# Nanobody mutations against a helical site on a DUF2564 family protein

A site built from helices offers a binder little free backbone to pair with, so recognition depends largely on side chains. On this target, a DUF2564 family protein from Syntrophomonadaceae, those side chains are a mixture of leucines, tyrosines, histidines and glutamines. The chemical problem is to cover the nonpolar surface without burying polar groups that then lack a hydrogen-bond partner.

Target sequence (possibly one domain of the protein): MTQLDRSGRFLAQAGQSISEALDCAQSAHQSVMQAQIGLTMQEIEYAQNRVHEALLRIYQAQQFVSPENERLSAQLQIEHDRLLQEYQLFK

Starting nanobody (VHH): QVQLQESGGGLVQAGGSLRLSCAASGNTFNIIVMGWYRQAPGKERELVASIDAFGDIKYADSVKGRFTISRDNAKNTVYLQMNSLKPEDTAVYYCAARDILSPPRDFSDPRAAKYWGQGTQVTVSS

Co-folded model of the target and the binder:
């Protein structure tokens, strides 16, 4: 593997990580909504697992975002805070 | 809950080496960062090294090139290999961990850690 474009590889990895995190967060939110309607143990466990996965992806994405990127940093923090609240919802 | 157990501390002469181990047990599913702090008498507790679940590693400037952190995921254990030890490395070394459910904080802030070991003494004589 060549080293000719470290910046391009880093940016592609960062973009993919951020996209995966936001997709995981959206899936988790939908699963929480479904569990709030159904209230079965299976739906709740699934939702908690989706929330946990989304939290891991948000953590990973935050490693690629400079704190000086105020807009994206804030977006990821908002999603993290929302996911924490959703994780506590079924305890 | 999670329990952290340190081992490997002791007395060593300057220039020597020690290897610290920290085994995590209990419900470790949510642990995202593990690492080592140290506290010398009369000083603030400071981050020495950390490793996250994705393998990203950080070191304090004072130990770069001399200390190496590593993780054995199968054993839920992190290690701190300490080479070229100096008398100023003398301290109680604490294993610490952050779970993903805690509010995000930089791990250099001790408030980021939810779980702490009991500490192991490292003494480096001249």
């Amino acid at each position: 593997m060549t080293q000719l474009d470290r910046s391009g590889r880093f940016l592609a990895q960062a973009g993919q990580s951020i996209s995966e995190a936001l997709d995981c967060a959206q899936s988790a939110h939908q699963s929480v909504m479904q569990a709030q309607i159904g209230l079965t143990m299976q739906e709740i466990e699934y939702a908690q697992n989706r929330v946990h996965e989304a939290l891991l992806r948000i953590y990973q994405a935050q490693q690629f975002v400079s704190p000086e990127n105020e807009r994206l940093s804030a977006q990821l923090q908002i999603e993290h805070d929302r996911l924490l609240q959703e994780y506590q919802l079924f305890k | 809950q999670v329990q952290l157990q340190e081992s490997g501390g002791g007395l060593v002469q300057a220039g020597g080496s020690l290897r610290l181990s920290c085994a995590a047990s209990g419900n470790t599913f949510n642990i995202i960062v593990m690492g080592w702090y140290r506290q010398a008498p009369g000083k603030e507790r400071e981050l020495v090294a950390s490793i996250d679940a994705f393998g990203d590693i950080k070191y304090a400037d004072s130990v770069k090139g001399r200390f190496t952190i590593s993780r054995d995921n199968a054993k839920n254990t992190v290690y701190l290999q300490m080479n070229s030890l100096k008398p100023e490395d003398t301290a109680v070394y604490y294993c610490a961990a952050r779970d993903i459910l805690s509010p995000p904080r930089d791990f250099s802030d001790p408030r980021a850690a939810k779980y702490w070991g009991q500490g192991t003494q490292v003494t480096v004589s001249s």

All structures and effects on binding described here were computed, and none was measured. Residues are numbered sequentially along each chain, without an antibody numbering scheme. A script chose the mutations, and each design was made from and compared with the best one up to that point, called the baseline.

In the starting model, the target's Tyr59 was surrounded by the binder's Ile32 and Val33 in CDR1, Asp52 and Phe54 in CDR2, and Ile100 in CDR3, with Asp52 also hydrogen-bonded to it. The binder's Phe29 and Asn30 met the target's His52. Further along CDR3, Leu101 lay against the target's Leu84 and Tyr87, and Pro104 against its His80.

## Design 1: D56N/I100L

D56N/I100L left predicted binding essentially unchanged. Binder position 56, in CDR2, had no lasting contact with the target as either Asp or Asn. In CDR3, Ile100 had rested on the target's Leu55 and Tyr59. Leu100 lay against His52, Leu55 and Leu56 instead, and its backbone formed a hydrogen bond to His80, while the binder's Pro104 picked up the target's Gln62. The exchange of aliphatic isomers appeared to trade one set of contacts for a comparable one. The starting nanobody remained the baseline.

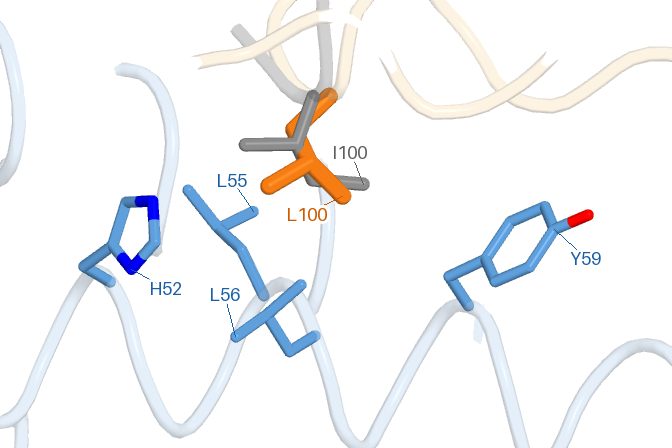
I100L beside the target's His52, Leu55, Leu56 and Tyr59, with the old side chain in gray, the new one in orange and target residues in blue. Dashes in these pictures mark polar contacts in a single prediction; a bond that most other predictions lack is treated as absent in the text.

## Design 2: N30F/R98K/P104L

With N30F/R98K/P104L, predicted affinity was much higher. In CDR1, Asn30 had hydrogen-bonded to the target's His52, whereas Phe30 packed against both His52 and Tyr87. In CDR3, Pro104 had covered only His80, but Leu104 also reached the target's Gln62, Leu76 and Gln77. Arg98 had merely grazed Tyr59 and His80, and Lys98 made no regular contact. New hydrogen bonds joined the binder's Lys58 to the target's Gln63, and the backbone of its Ser102 to His80.

An aromatic ring suits a histidine and tyrosine surface, and leucine can reach further between helices than proline. Either could have contributed, but this design did not separate them. All three mutations were carried forward as the new baseline.

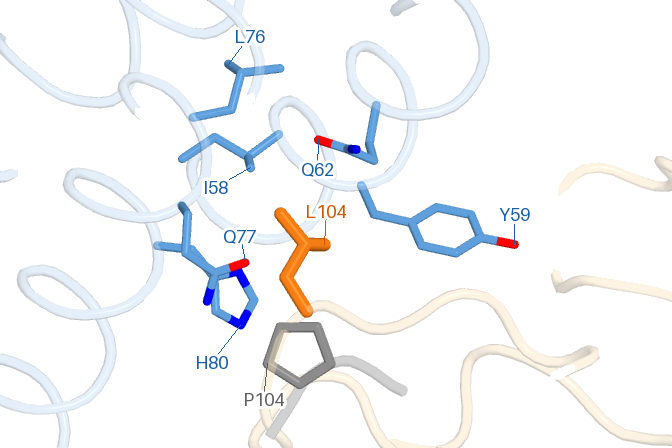
P104L with the target's Ile58, Tyr59, Gln62, Leu76, Gln77 and His80.

## Design 3: F30V/S102Y

F30V/S102Y was predicted to bind far worse, and the model could not place the nanobody reliably. Valine removed the ring that had covered the target's His52 and Tyr87, while tyrosine added bulk where the CDR3 backbone had bonded to His80. Lost packing and crowding were both plausible, but there were no trustworthy new contacts to check them against. Neither mutation was kept.

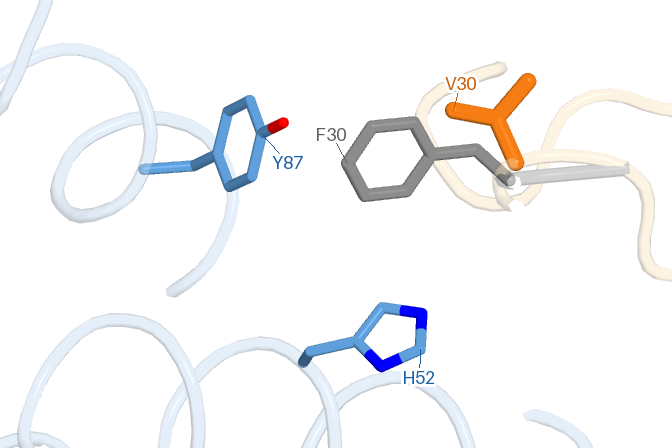
F30V near the target's His52 and Tyr87.

## Design 4: I32V/L101F/L104T

Predicted binding was also sharply reduced by I32V/L101F/L104T, which gave no dependable binding mode. Val32 shortened a side chain that had touched the target's Tyr59, and Phe101 put a rigid ring where leucine had fitted against Leu84 and Tyr87. Thr104 was smaller and more polar than the leucine that had spanned Gln62, Leu76, Gln77 and His80. With three packing residues altered together, the loss could not be assigned to one, and the baseline stood.

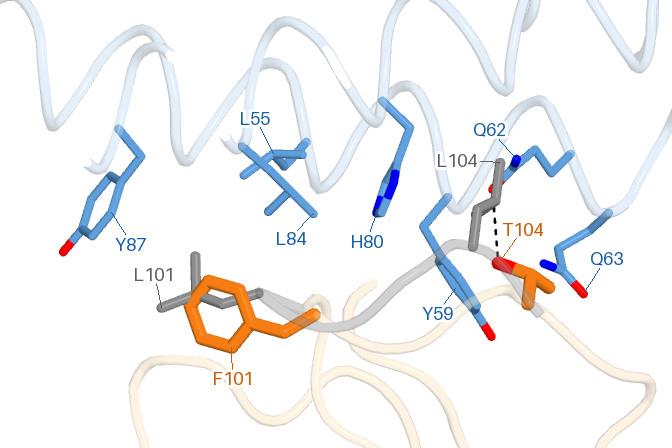
L104T and L101F with target residues including Tyr59, Gln62, His80, Leu84 and Tyr87.

## Design 5: F30I/F54I/I100T

The modelled interaction got weaker with F30I/F54I/I100T, and the nanobody moved on the target. Ile30 left His52 and Tyr87 and only brushed the target's Ser17 and Gln60. In CDR2, Phe54 had covered Leu56, Tyr59 and Gln60, while Ile54 met Leu56, Tyr59 and Tyr87. Thr100 left Leu55 and Tyr59 to hydrogen-bond with Ser17 and, through its backbone, with Arg57, packing against Arg57 and Gln60. The bond from the binder's Lys58 to Gln63 disappeared.

Removing two aromatic rings may have loosened the original orientation. The shift made it hard to judge any one mutation, and none was kept.

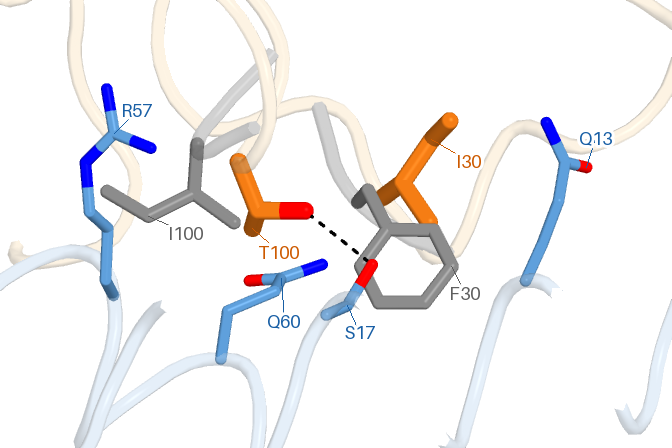
I100T and F30I with the target's Gln13, Ser17, Arg57 and Gln60, the old binder superimposed on the new pose.

## Design 6: F29N/L104H

F29N/L104H lowered predicted affinity. Phe29 in CDR1 had packed against the target's His52, which Asn29 scarcely reached. His104 kept only slight contact with Gln62, Gln77 and His80 and none with Leu76. The hydrogen bonds from the binder's Lys58 and Ser102 were lost as well. Both mutations replaced a nonpolar side chain with a polar one, probably giving up packing with nothing in return. The baseline stayed as it was.

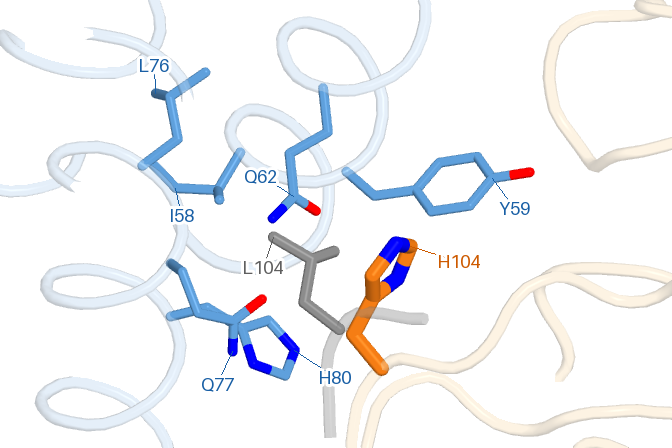
L104H with the target's Ile58, Tyr59, Gln62, Leu76, Gln77 and His80.

## Design 7: D56G/I100T

D56G/I100T was predicted to be advantageous. Where Ile100 had lain on the target's Leu55 and Tyr59, Thr100 packed against Leu55 and Leu56 and hydrogen-bonded to His52. Threonine suits such a boundary, offering a methyl group to the leucines and a hydroxyl to the histidine. The binder's Ile32 gained contact with Leu56, and its Leu101 with His52. In exchange, Phe29 left His52, Phe30 left Tyr87, and Lys58 lost its bond to Gln63.

Gly56, like the aspartate before it, had no stable target contact, although removing a charge or freeing the CDR2 backbone could have mattered. I100T had also been part of the weaker Design 5, so any benefit from it evidently depended on its surroundings. Both mutations entered the baseline.

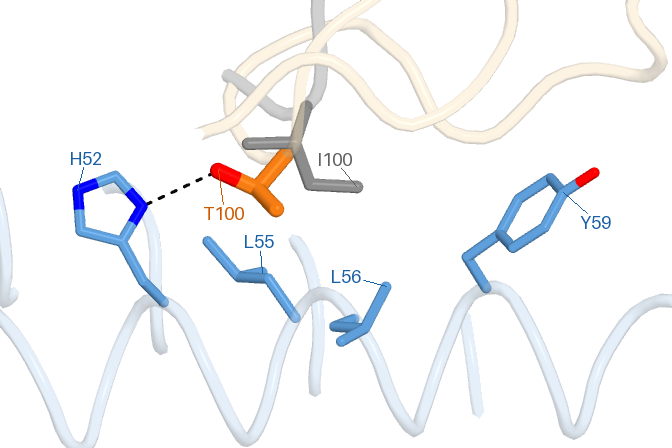
I100T with the target's His52, Leu55, Leu56 and Tyr59.

## Design 8: S102D

S102D alone was predicted to be very damaging. The backbone of Ser102 had hydrogen-bonded to the target's His80, but Asp102 only skimmed His80 and Leu84. The effect reached CDR2, where the binder's Asp52 and Phe54 both lost hold of Tyr59. Restored contacts from Phe29 to His52, Phe30 to Tyr87 and Lys58 to Gln63 did not compensate. A carboxylate in this part of CDR3 may have changed how the whole nanobody sat, and Ser102 was retained.

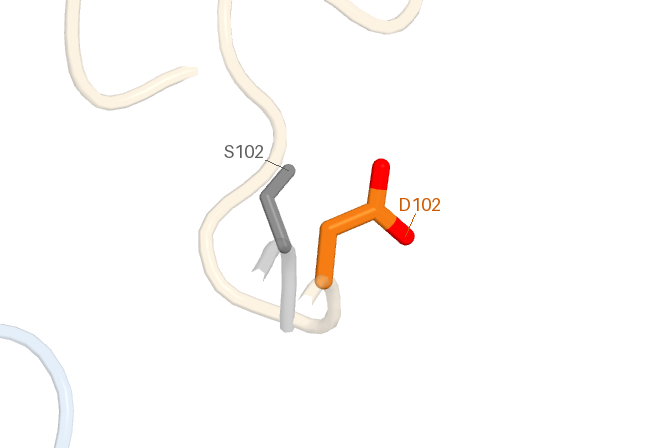
S102D, with no target residue near enough to be drawn.

## Design 9: F30S

The single mutation F30S made the modelled interaction much weaker. Phe30 had packed against the target's His52, whereas Ser30 hardly touched it, and the binder's Leu101 lost its contact with His52 too. This isolated the value of position 30: the large ring seemed both to cover the histidine and to support neighbouring packing. Phe30 stayed in the baseline.

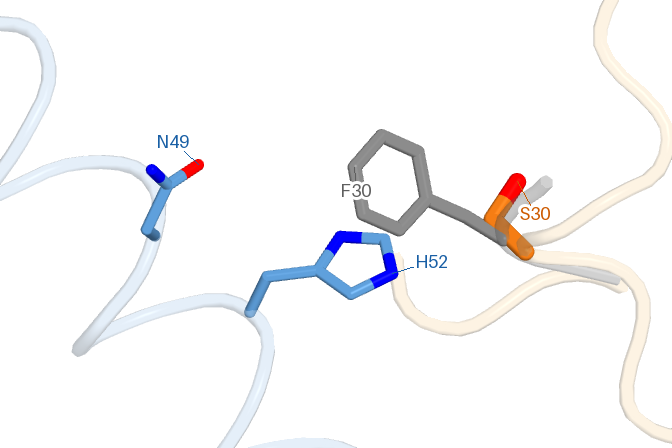
F30S beside the target's Asn49 and His52.

## Design 10: D52E/T100I

Predicted affinity fell steeply with D52E/T100I, and no credible pose emerged. The binder's Asp52 had packed against and hydrogen-bonded to the target's Tyr59, a geometry that the longer glutamate might not reproduce. Ile100 removed the hydroxyl available to the target's His52. Isoleucine had been compatible with a pose in earlier baselines, which cast some suspicion on D52E without proving it responsible. Both were discarded.

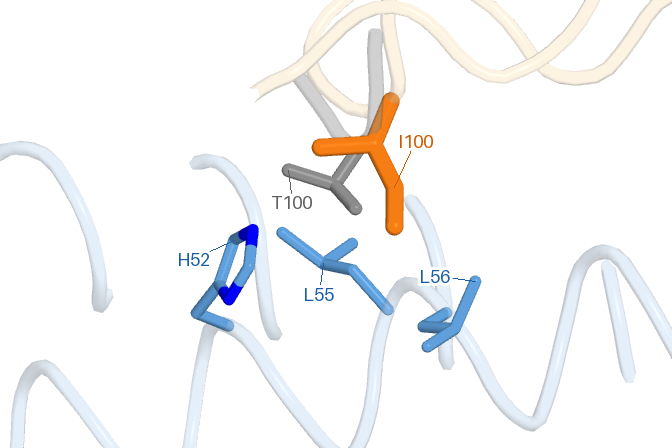
T100I with the target's His52, Leu55 and Leu56.

## Design 11: T100V/S102D

T100V/S102D was predicted to bind much worse. Valine, similar in shape to threonine, kept the packing on the target's Leu55 and Leu56 and gained a backbone bond to His80, but lost the bond to His52. Asp102 gave up its own backbone bond and barely reached His80 and Leu84. As in Design 8, the binder's Asp52 and Phe54 released Tyr59 while Phe29, Phe30 and Lys58 regained their earlier contacts. S102D could therefore account for the result by itself. The baseline was unchanged.

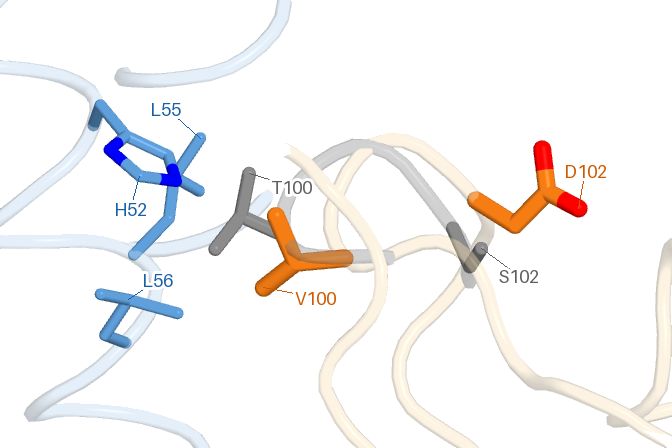
T100V and S102D, with the target's His52, Leu55 and Leu56.

## Design 12: P103K

P103K strongly reduced predicted binding. Proline and lysine at this CDR3 position each made only glancing contact with the target's His80, so direct contacts did not explain the loss. Its neighbours changed, however: Thr100 lost the target's Leu55, Leu101 lost His52, and Leu104 lost Ile58, which it had reached in the baseline. The binder's Phe29 returned to His52. Proline restricts the backbone and may have held the loop in shape, although the added charge could also have mattered. Pro103 was kept.

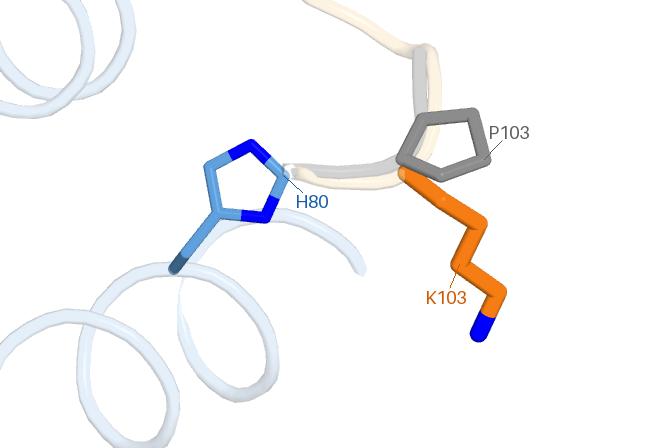
P103K next to the target's His80.

## Design 13: A53V/T100V/S102D

For A53V/T100V/S102D, predicted affinity was lower than the baseline's. In CDR2, Ala53 had made no consistent contact, and Val53 just reached the target's Leu56. Val100 packed on Leu55 and bonded to His80 through its backbone, without threonine's contacts to His52 and Leu56. Asp102 only grazed His80. The binder again lost the Asp52 hydrogen bond and Phe54 packing at Tyr59, along with the Leu101 contact to His52, while Phe29, Phe30 and Lys58 recovered theirs.

The drop was smaller than in Design 11, which differed only in lacking A53V, and this time Asp52 still packed against Tyr59. The combination was not carried forward.

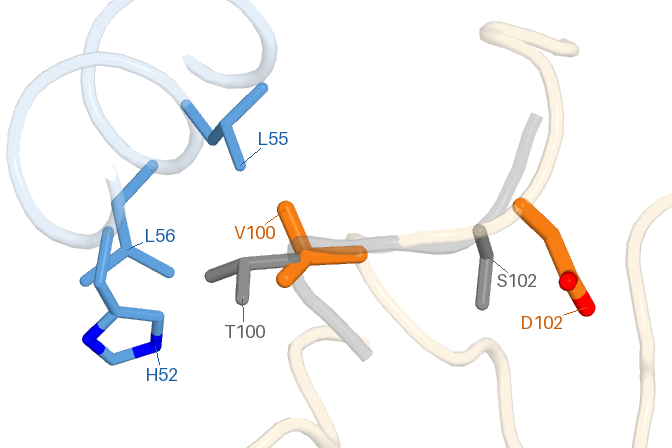
T100V and S102D in this design, with the target's His52, Leu55 and Leu56.

## Design 14: I32T/K98N/L104F

With I32T/K98N/L104F, the modelled interaction got far weaker and the nanobody's placement became uncertain. Thr32 introduced a hydroxyl where isoleucine had covered the target's Leu56 and Tyr59. Phe104 remained nonpolar, but may have been too broad for the space that leucine filled among Ile58, Gln62, Leu76, Gln77 and His80. Lys98 had no steady contact to lose, though an effect on the loop could not be excluded. None of the three was kept.

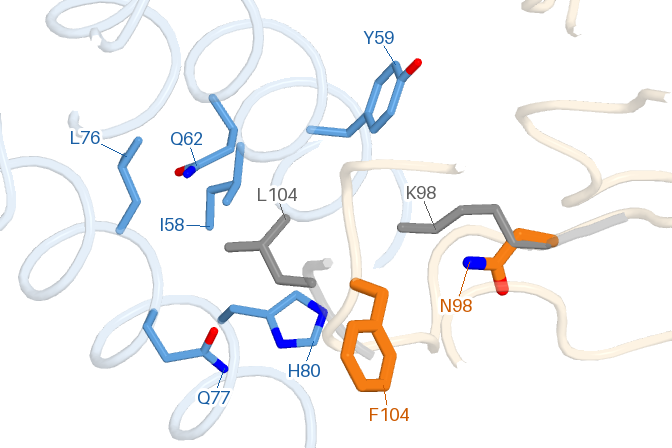
L104F and K98N, overlaid on the earlier design's pose, with target residues including Ile58, Gln62, Leu76 and His80.

## Design 15: I32Y/S102Y/L104E

I32Y/S102Y/L104E was predicted to be highly damaging and likewise yielded no reliable complex. Tyrosines added bulk at position 32, which had faced the target's Leu56 and Tyr59, and at position 102, beside His80. Glu104 brought a charge to a position that had packed against Ile58 and Leu76. Crowding and the cost of desolvating a carboxylate were reasonable but unconfirmed explanations, and the baseline held.

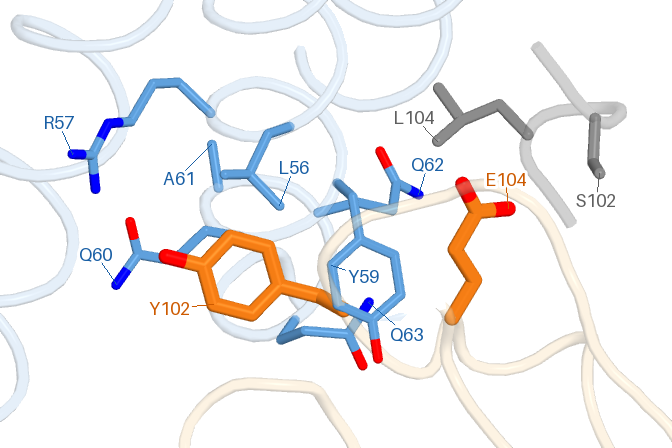
L104E and S102Y, overlaid on the earlier design's pose, with target residues including Tyr59, Gln60, Gln62 and Gln63.

## Design 16: K58N/T100V

Predicted binding was greatly reduced by K58N/T100V. The binder's Lys58 had only brushed the target's Gln63, and Asn58 made no persistent contact. Val100 still lay against Leu55 and Leu56 but could not hydrogen-bond to His52. Leu101 also lost His52 and Leu104 lost Ile58, while Phe29 regained His52. Because Ser102 was intact here, the result supported a role for the Thr100 hydroxyl, although K58N could have shared the blame. Neither mutation was adopted.

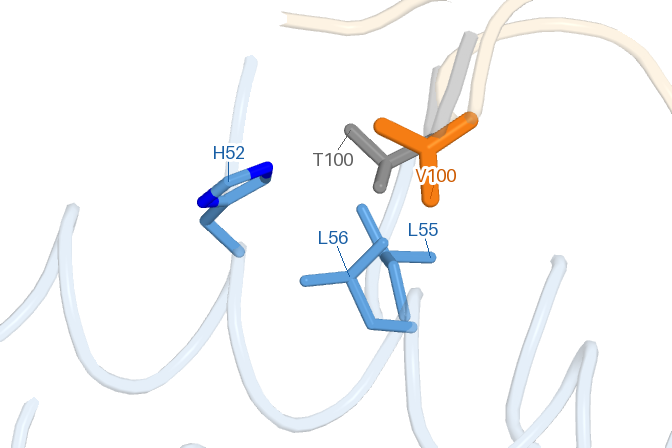
T100V with the target's His52, Leu55 and Leu56.

## Design 17: I32V/S102D

I32V/S102D gave a much lower predicted affinity. Val32 preserved isoleucine's contacts with the target's Leu56 and Tyr59, and this time Asp102 kept the backbone bond to His80. Even so, the binder's Asp52 and Phe54 came away from Tyr59. New packing on that tyrosine by Lys98 and Leu104, and a bond from Lys58 to Gln63, did not make up for it.

Losing the His80 bond therefore could not be the whole explanation for S102D. The feature shared by these Asp102 designs was a disrupted CDR2 grip on Tyr59. The baseline was retained.

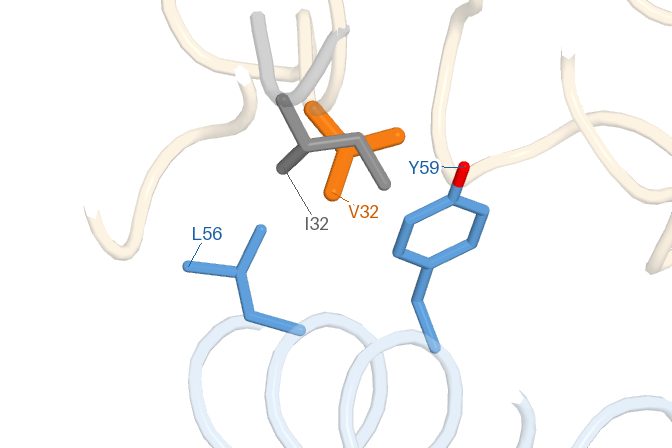
I32V against the target's Leu56 and Tyr59.

## Design 18: A53V

A53V on its own improved predicted binding. Ala53 had no regular contact with the target, while Val53 lightly touched Leu56, and no other contacts were gained or lost. So slight a contact did not fully explain the gain. The larger nonpolar side chain may have filled space at the interface edge or steadied its neighbours Asp52 and Phe54. The result agreed with the comparison between Designs 11 and 13, and A53V joined the baseline.

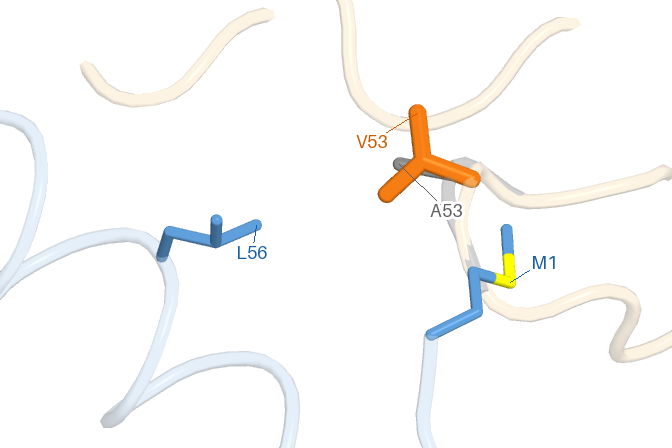
A53V with the target's Met1 and Leu56.

## Design 19: F30I/S102N

F30I/S102N was predicted to bind far worse, with no well-defined pose. Ile30 was nonpolar but lacked the flat ring that had rested on the target's His52. Asn102 was uncharged but larger than the serine whose backbone had bonded to His80. Both positions had already been sensitive to single mutations, so either could have caused the loss. Neither mutation was kept.

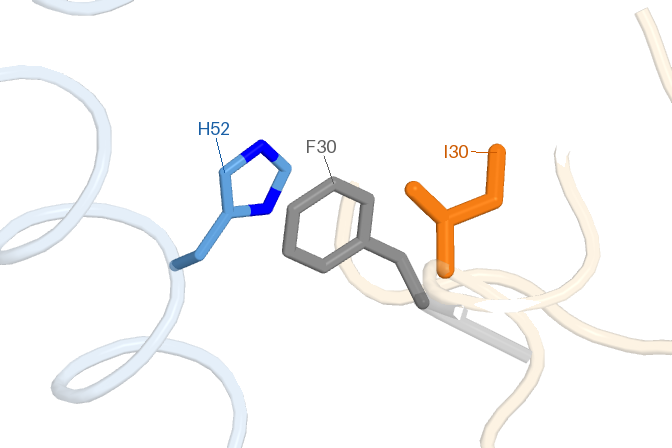
F30I, overlaid on the earlier design's pose, beside the target's His52.

## The resulting nanobody

The best design overall was Design 18, which carried N30F/A53V/D56G/R98K/I100T/P104L. It was predicted to bind far better than the starting nanobody, although confidence in its modelled interface was only moderate.

Final sequence: QVQLQESGGGLVQAGGSLRLSCAASGNTFFIIVMGWYRQAPGKERELVASIDVFGGIKYADSVKGRFTISRDNAKNTVYLQMNSLKPEDTAVYYCAAKDTLSPLRDFSDPRAAKYWGQGTQVTVSS

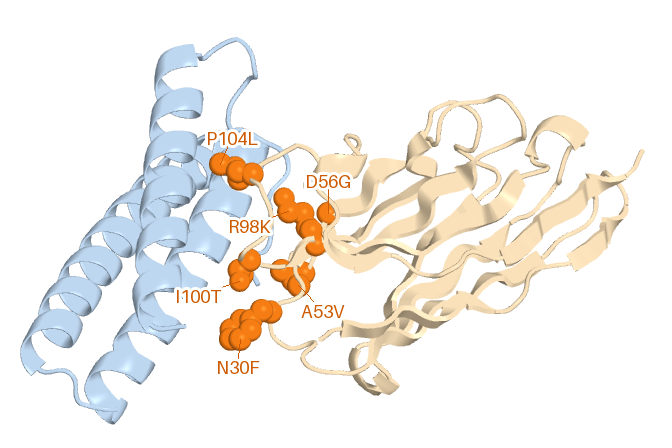
The whole final complex, with the target in pale blue, the binder in pale orange and the side chains that differ from the start as orange spheres.

## What the predictions favor at this site

The predictions favored close packing around the target's Tyr59 and Leu56. The binder's Ile32 and Phe54 covered both, Val33 added to the cover of Tyr59, and Asp52 supplied a short hydrogen-bonding side chain for it. Valine was preferred to alanine at binder position 53.

At the target's His52, the favored arrangement was an aromatic ring at binder position 30 and threonine at 100, which could hydrogen-bond to the histidine while packing on Leu55 and Leu56. In the rest of CDR3, the best model used Leu101 against the target's His52, Leu84 and Tyr87, a small neutral Ser102 beside His80, a rigid Pro103, and Leu104 among Ile58, Gln62, Leu76, Gln77 and His80.

The clearest changes to avoid, each predicted to be very damaging alone, were serine at binder position 30, aspartate at 102 and lysine at 103. Designs with aliphatic residues at 30, valine at 100, tyrosine or asparagine at 102, or polar or aromatic residues at 104 also had lower predicted affinity, though always alongside other mutations. Contacts gained elsewhere, such as the bond from the binder's Lys58 to the target's Gln63, did not rescue predicted binding when CDR2 lost its hold on Tyr59.